# Side-chain replacements in a minibinder against a chalcone isomerase domain-containing protein

A loop phenylalanine, the second of two in a row, stood out at the modelled binding site on this chalcone isomerase domain-containing protein from Archangiaceae. Leucines lay beside it, and lysines and arginines added positive charge nearby. The binder was a helical miniprotein of 65 residues.

Target sequence: MEPKRENRTVSAGRCWRGARWLVLAMTLMVGTAQAKVMAGVRLPDAISLQGKELLLDHVELKKKLFFELYVWGLYLEQKPASTQQAIAFQGPKQLQLHFRRSIKREQLAEAFRAFLSNSRALRSPEMKRQSEMLLQSLKGVRKGDTLLITYLPDKGLLISGEGSQGATIPGKAFADALFDAWLSENPIYER

Starting binder sequence: SRRETLRRIDRFSKRSKKEQDRKIAQVRRDLAGQDPAIIQRGIEEVKNAYFQRVIDFLAEIKREQ

Backbone model:
Amino acid sequence: MEPKRENRTVSAGRCWRGARWLVLAMTLMVGTAQAKVMAGVRLPDAISLQGKELLLDHVELKKKLFFELYVWGLYLEQKPASTQQAIAFQGPKQLQLHFRRSIKREQLAEAFRAFLSNSRALRSPEMKRQSEMLLQSLKGVRKGDTLLITYLPDKGLLISGEGSQGATIPGKAFADALFDAWLSENPIYER
Amino acid sequence: SRRETLRRIDRFSKRSKKEQDRKIAQVRRDLAGQDPAIIQRGIEEVKNAYFQRVIDFLAEIKREQ
């Protein structure tokens, strides 16, 4: 559920407090407007990458048994009709993971290796090498840390955030395979 | 069997949650009156300990299969 936090500033009538409070309220409204909140994580409804607006298309809490692991969000230029269409989009994409607990590096890498192994496209020698680049970039995370997986048409797939030392994997082919693996593990679109 | 394994996991998970909740309540009692940040840190330490315990159990289950 997304709370729309709009604290209405008292109108500018005679019982209204000074203009300084209007500025503060406007600042707070800008900071909280147009976002989804899930499990204590705030995700903007839109982000800008390379001058293009991406919209938050999906947000979900990932749990393991009774533990909250992370909230993830997928940002796309437009709503896809299918997984295949989402992968085919030529523009930027961003997968954000917002961690709700500490996870050791080895546990995070194991989880990523598991979902990457579900993709047939990732089994070629080149794709295995690219997968290892991603896995080797991972770090342990704490509550509140992020991991960002960003496709940029002119750069390829970027791995960043506190959960990564940083990695760039050129081209679209690996990015497509990664998003296919993610959306196969997390089936949110028609196939 | 797979059904037996799922039942073992379910029982362990439910027991672990009950134990975690008791330990959290104990932390709140033991640290009553302290800075809320200190209390929250104690709670998070309990949650992390039980998370590691459950991960270890799941790893053990996997080795048995």
């Amino acid at each position: 559920m997304e709370p729309k936090r709009e604290n209405r500033t008292v109108s500018a009538g005679r019982c209204w407090r000074g203009a300084r409070w209007l500025v503060l309220a406007m600042t707070l409204m800008v900071g909280t407007a147009q976002a989804k909140v899930m499990a204590g994580v705030r995700l903007p409804d839109a982000i800008s990458l390379q001058g293009k607006e991406l919209l938050l298309d999906h947000v979900e809490l990932k749990k393991k048994l009774f533990f909250e692991l992370y909230v993830w969000g997928l940002y796309l230029e437009q709503k896809p009709a299918s997984t295949q269409q989402a992968i085919a989009f030529q523009g930027p994409k961003q997968l954000q993971l917002h961690f709700r607990r500490s996870i050791k590096r080895e546990q995070l890498a194991e989880a990523f290796r598991a979902f990457l192994s579900n993709s047939r496209a990732l089994r070629s020698p080149e794709m295995k090498r690219q997968s290892e680049m991603l896995l080797q970039s991972l770090k342990g995370v704490r509550k509140g840390d992020t991991l960002l997986i960003t496709y940029l048409p002119d750069k390829g797939l970027l791995i960043s955030g506190e959960g990564s030392q940083g990695a760039t994997i050129p081209g679209k082919a690996f990015a497509d395979a990664l998003f296919d693996a993610w959306l196969s593990e997390n089936p949110i679109y028609e196939r | 069997s797979r059904r037996e394994t799922l039942r073992r996991i379910d029982r362990f998970s439910k027991r672990s949650k009950k134990e975690q909740d008791r330990k959290i309540a104990q932390v709140r009692r033991d640290l009553a009156g302290q800075d809320p940040a200190i209390i929250q840190r104690g709670i998070e330490e309990v949650k992390n300990a039980y998370f590691q315990r459950v991960i270890d159990f799941l790893a053990e289950i996997k080795r048995e299969q």

At the start, the binder's first helix lay against target L65 and F66, while its second helix met target K64, F67, L69, R101, Q107 and K143. Each variant was built from the best design so far, called the working design, and judged against it. Effects came from comparing predicted interfaces, so structures and outcomes alike were computed, not measured.

1. The first variant combined S16V and K17L in the first helix, where both original residues rested against target F66. The result was a large predicted loss. V16 and L17 still met F66, while binder S13 shifted from target L65 to F66 and binder V54 picked up L65. More hydrophobic neighbors for the aromatic ring were apparently not enough, though the cost could not be assigned to either replacement alone.

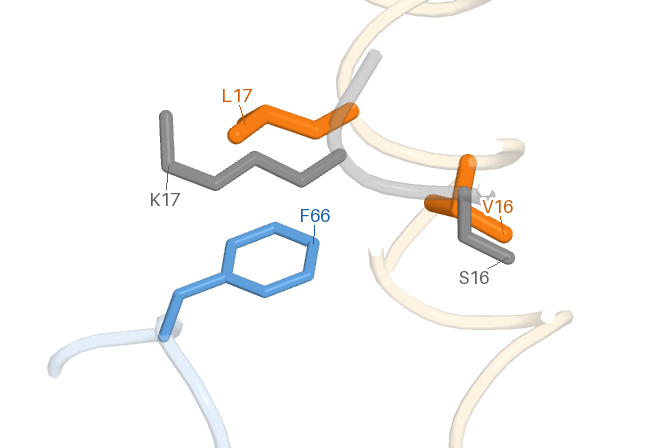
S16V and K17L are shown beside target F66, with old side chains in gray, new ones in orange and the target in blue. These views use one predicted model apiece and draw its polar contacts as dashes; the text goes by what most predictions agree on, which may be fewer bonds.

2. F51W and L58V were made together in the second helix. Binder F51 had sat against target F67, L69 and R101, and binder L58 had only grazed target K64 and L65. This variant was a far poorer predicted binder, and it could not be placed reliably on the target. Tryptophan may have been too bulky, but the shorter valine could also have contributed.

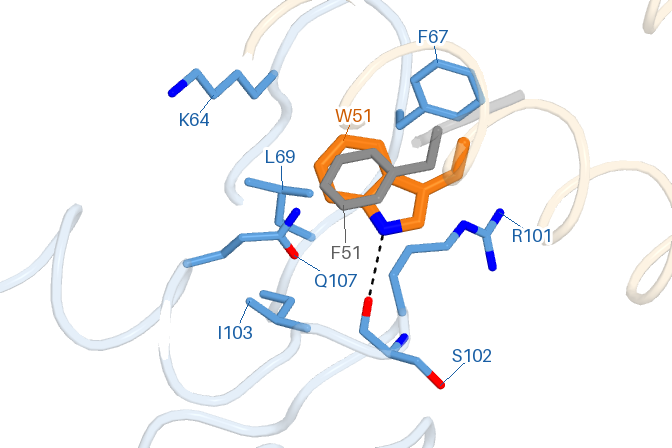
F51W is shown with target K64, F67, L69, R101, S102, I103 and Q107.

3. I9H replaced a first-helix isoleucine that touched target L65. It was expected to reduce affinity sharply. The histidine made no lasting contact with the target, although binder V54 gained one with L65. A polar ring was probably a poor substitute for an aliphatic side chain next to a leucine.

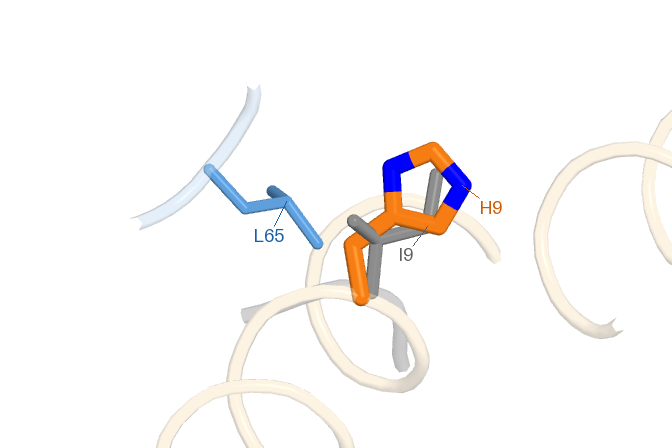
I9H is shown next to target L65.

4. I43V and K62H changed two second-helix residues, neither of which was in steady contact with the target. The pair outperformed the starting sequence in silico and became the working design. V43 and H62 made no steady contact either, so the contacts did not explain the gain, and neither replacement could be credited separately.

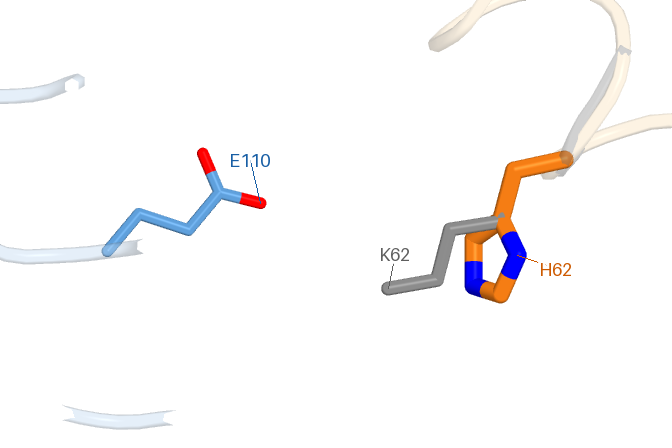
K62H is shown with target E110.

5. F51D put a short, acidic side chain in place of the ring that lay against target F67, L69 and R101. Predicted binding fell steeply, and no dependable bound arrangement emerged. Although aspartate can pair with arginine, here it probably stripped nonpolar cover from F67 and L69 and brought a charge into a hydrophobic patch.

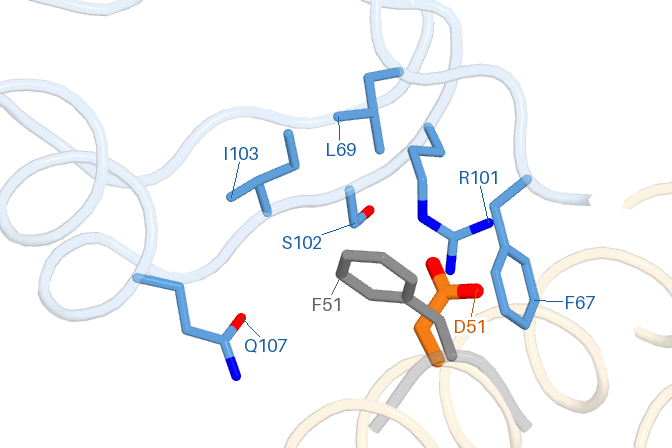
F51D, laid onto the earlier design's pose, is shown with target F67, L69, R101, S102, I103 and Q107.

6. F51L exchanged the same phenylalanine, with the same target neighbors, for leucine. This gave a predicted gain and was carried forward. L51 kept the contacts with target F67, L69 and R101. Elsewhere, binder F12 took over from I9 against target L65, binder E44 moved its salt bridge from target K143 to R101, and binder E45 formed one with target K104. A smaller side chain that was still hydrophobic may have let the helices settle more favorably.

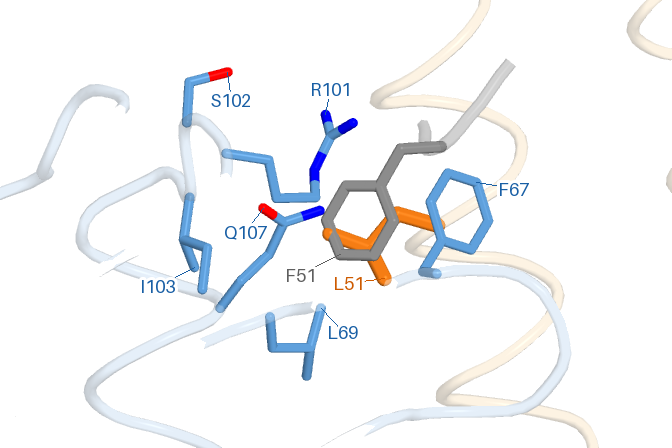
F51L is shown among target F67, L69, R101, S102, I103 and Q107.

7. V54I added one carbon to a second-helix valine that touched target K64, L65, F66 and F67. The variant underperformed the working design in silico by a wide margin. Isoleucine reached the same residues, so the contacts offered no clear cause. One possibility was that valine already filled the space against this stretch of the target.

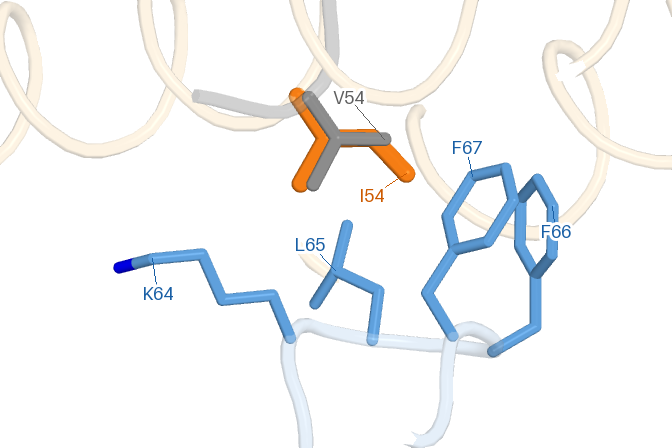
V54I is shown against target K64, L65, F66 and F67.

8. I55Y and L58Y placed two tyrosines on the second helix, where I55 had contacted target K64 and L58 had contacted target K64 and L65. A large predicted loss followed. Both tyrosines kept those partners, and Y55 also reached target Q107. However, binder E45 lost its salt bridge to target K104, binder N48 no longer leaned on that lysine, and binder Y50 came off target F67. The added bulk of one or both rings probably displaced the helix.

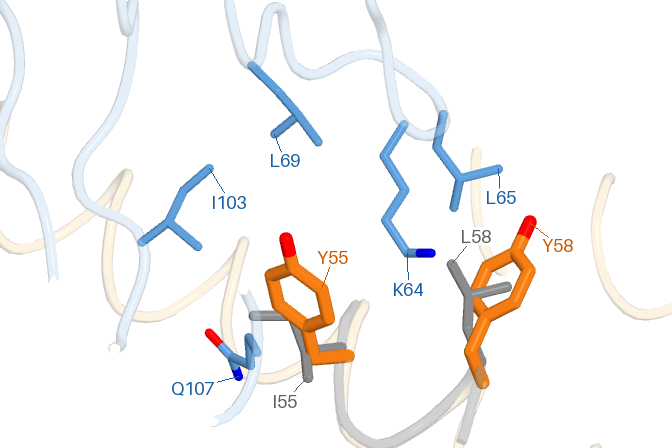
I55Y and L58Y are shown with target K64, L65, L69, I103 and Q107, with the old binder laid onto the new pose.

9. K18R swapped one basic residue for another at a first-helix position with no persistent target contact. Predicted binding was essentially unchanged, and the working design kept its lysine. The arginine found no steady partner either, as might be expected for a conservative replacement away from the interface.

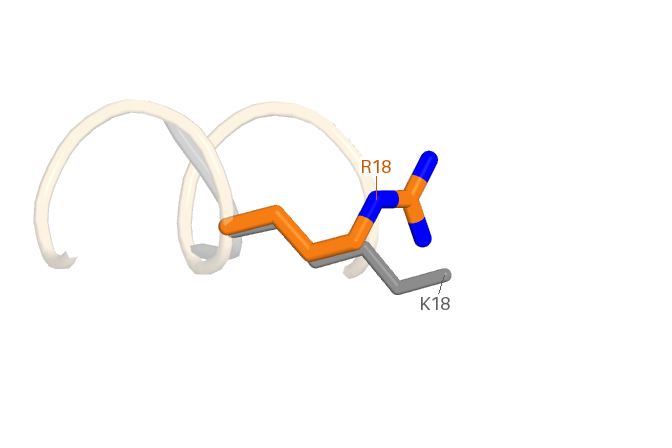
K18R is shown with no target residue close enough to be drawn.

10. S16M lengthened the binder serine that lay against target F66. The variant performed about as well as the working design in silico and was not adopted. Methionine still touched F66, and binder N48 gained a backbone hydrogen bond with target Q107. Meanwhile, binder E44 lost its salt bridge to target R101 and binder V54 lost touch with F66, so the changes may have cancelled out.

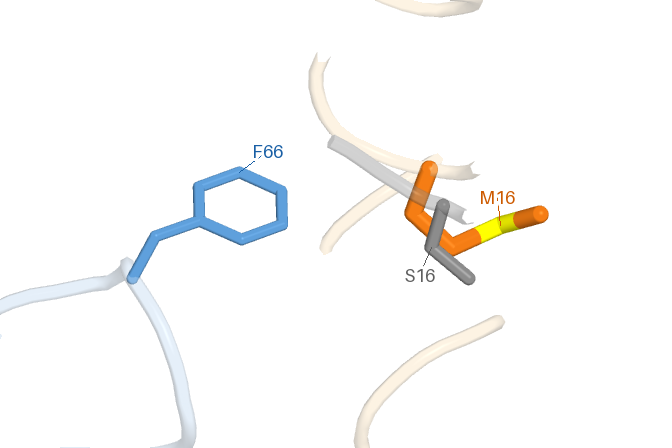
S16M is shown beside target F66.

11. K17Y introduced an aromatic ring in place of the binder lysine that rested on target F66. It made a much poorer predicted binder, whose position on the target was uncertain. Since the earlier variant containing K17L had also fared badly, this position may have needed lysine's flexible stem or its charged, water-loving tip.

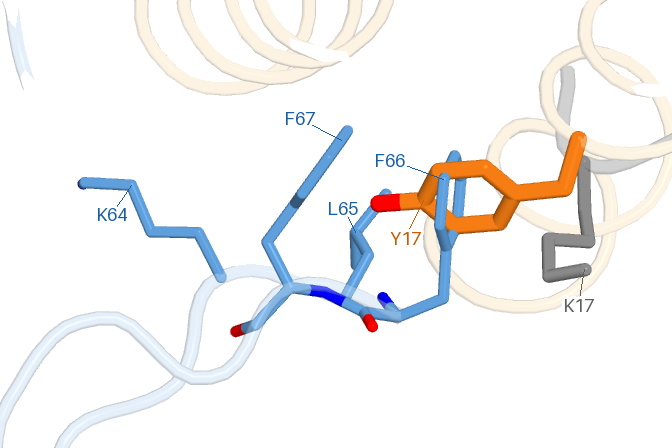
K17Y, laid onto the earlier design's pose, is shown with target K64, L65, F66 and F67.

12. K47E reversed the charge of a second-helix lysine that only brushed target F67 and R101 in the working design. The replacement was expected to enhance affinity, and it was kept. E47 formed a salt bridge with R101, taking over from binder E44. Binder Q20 also met target F67, and binder R41 came against target R142 despite their like charges. Offering R101 an acid in place of a base was the likely benefit.

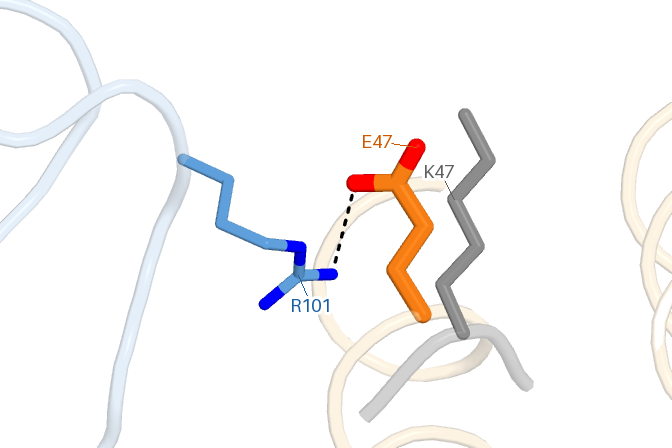
K47E is shown with target R101.

13. Q20M replaced the first-helix glutamine that now touched target F67. There was no appreciable predicted gain or loss, so glutamine stayed. Methionine contacted both target F66 and F67, which suggested that extra nonpolar contact at this spot added little.

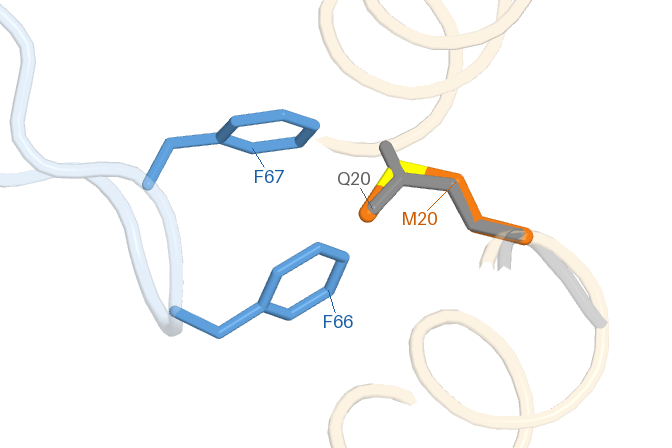
Q20M is shown next to target F66 and F67.

14. L51W and Q52Y enlarged adjacent binder residues. L51 had been lying against target F67 and L69, and Q52 had formed a hydrogen bond with target Q107. The variant underperformed severely in silico, and its model gave no trustworthy view of the new contacts. Both variants with tryptophan at position 51 had now behaved this way, which was consistent with crowding, although each carried a second replacement.

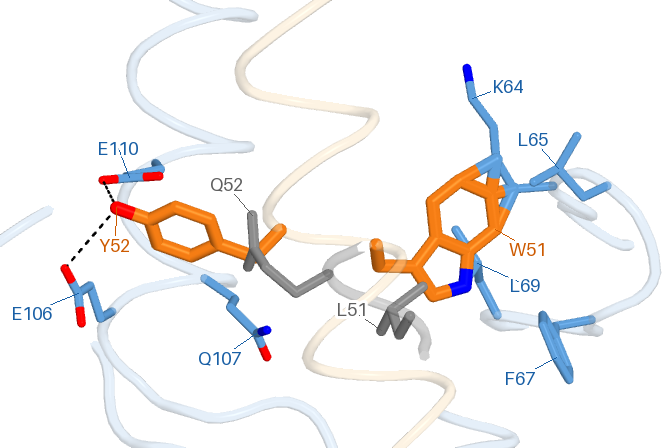
L51W and Q52Y are shown with target K64, L65, F67, L69, E106, Q107 and E110.

15. L58P put proline into the second helix, at a leucine that contacted target K64 and L65. The outcome was a predicted loss. P58 had no steady contact with the target. Proline lacks both leucine's reach and the backbone hydrogen that helps hold a helix together, so lost packing and local distortion were both plausible causes.

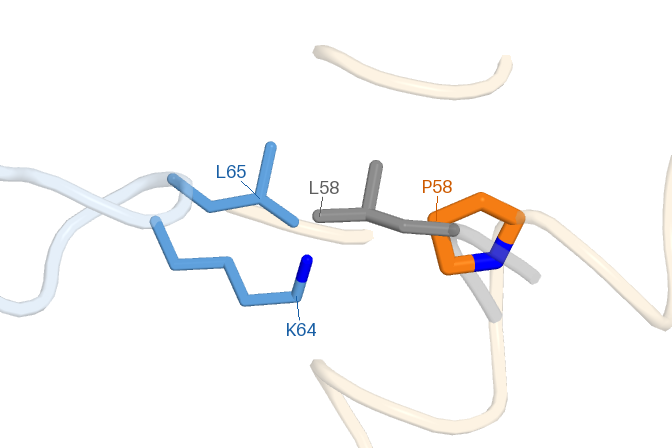
L58P is shown near target K64 and L65.

The best design overall was variant 12, which carried I43V, K47E, F51L and K62H. It was a far better predicted binder than the starting design, and its interface was modelled with confidence.

Final binder sequence: SRRETLRRIDRFSKRSKKEQDRKIAQVRRDLAGQDPAIIQRGVEEVENAYLQRVIDFLAEIHREQ

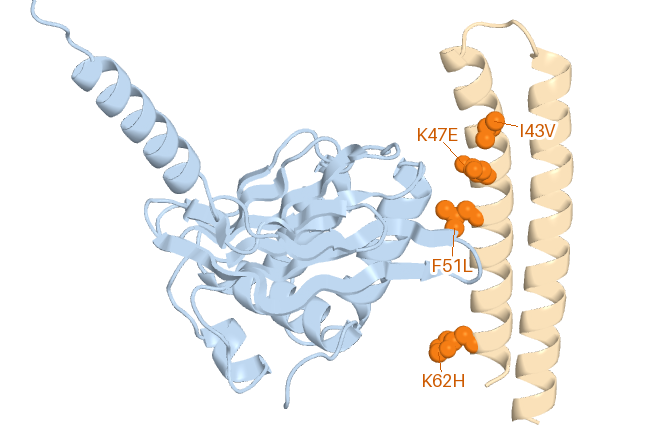
The whole final complex is shown with the target in pale blue, the binder in pale orange and the side chains that differ from the start as orange spheres.

The predictions favored a binder that covered the target's K64 to L69 stretch with modestly sized aliphatic side chains from its second helix. At binder position 51, facing target F67 and L69, leucine did better than phenylalanine. Position 54 strongly preferred valine to isoleucine, and binder I55 and L58 completed the surface against target K64 and L65. On the first helix, F12 and S13 met target L65, S16 and K17 met target F66, and Q20 met target F67. Lysine was the best residue tried at position 17, while methionine at 16 or 20 was tolerated without benefit.

Around this core, the predictions favored acidic partners for the target's basic residues, most directly glutamate at binder position 47 for target R101. The final model also paired binder E44 with target R142 and binder E45 with target K104. Binder N48 hydrogen-bonded to target S102 and Q107, and binder Q52 to Q107, although none of these last four binder positions was varied alone. V43 and H62 helped as a pair for no evident reason.

The single replacements that the predictions disfavored were aspartate at binder position 51, isoleucine at 54, histidine at 9, tyrosine at 17 and proline at 58. Every variant that introduced tryptophan or tyrosine at the interface gave a large predicted loss, so this aromatic site appeared to want a close aliphatic fit bordered by complementary charge.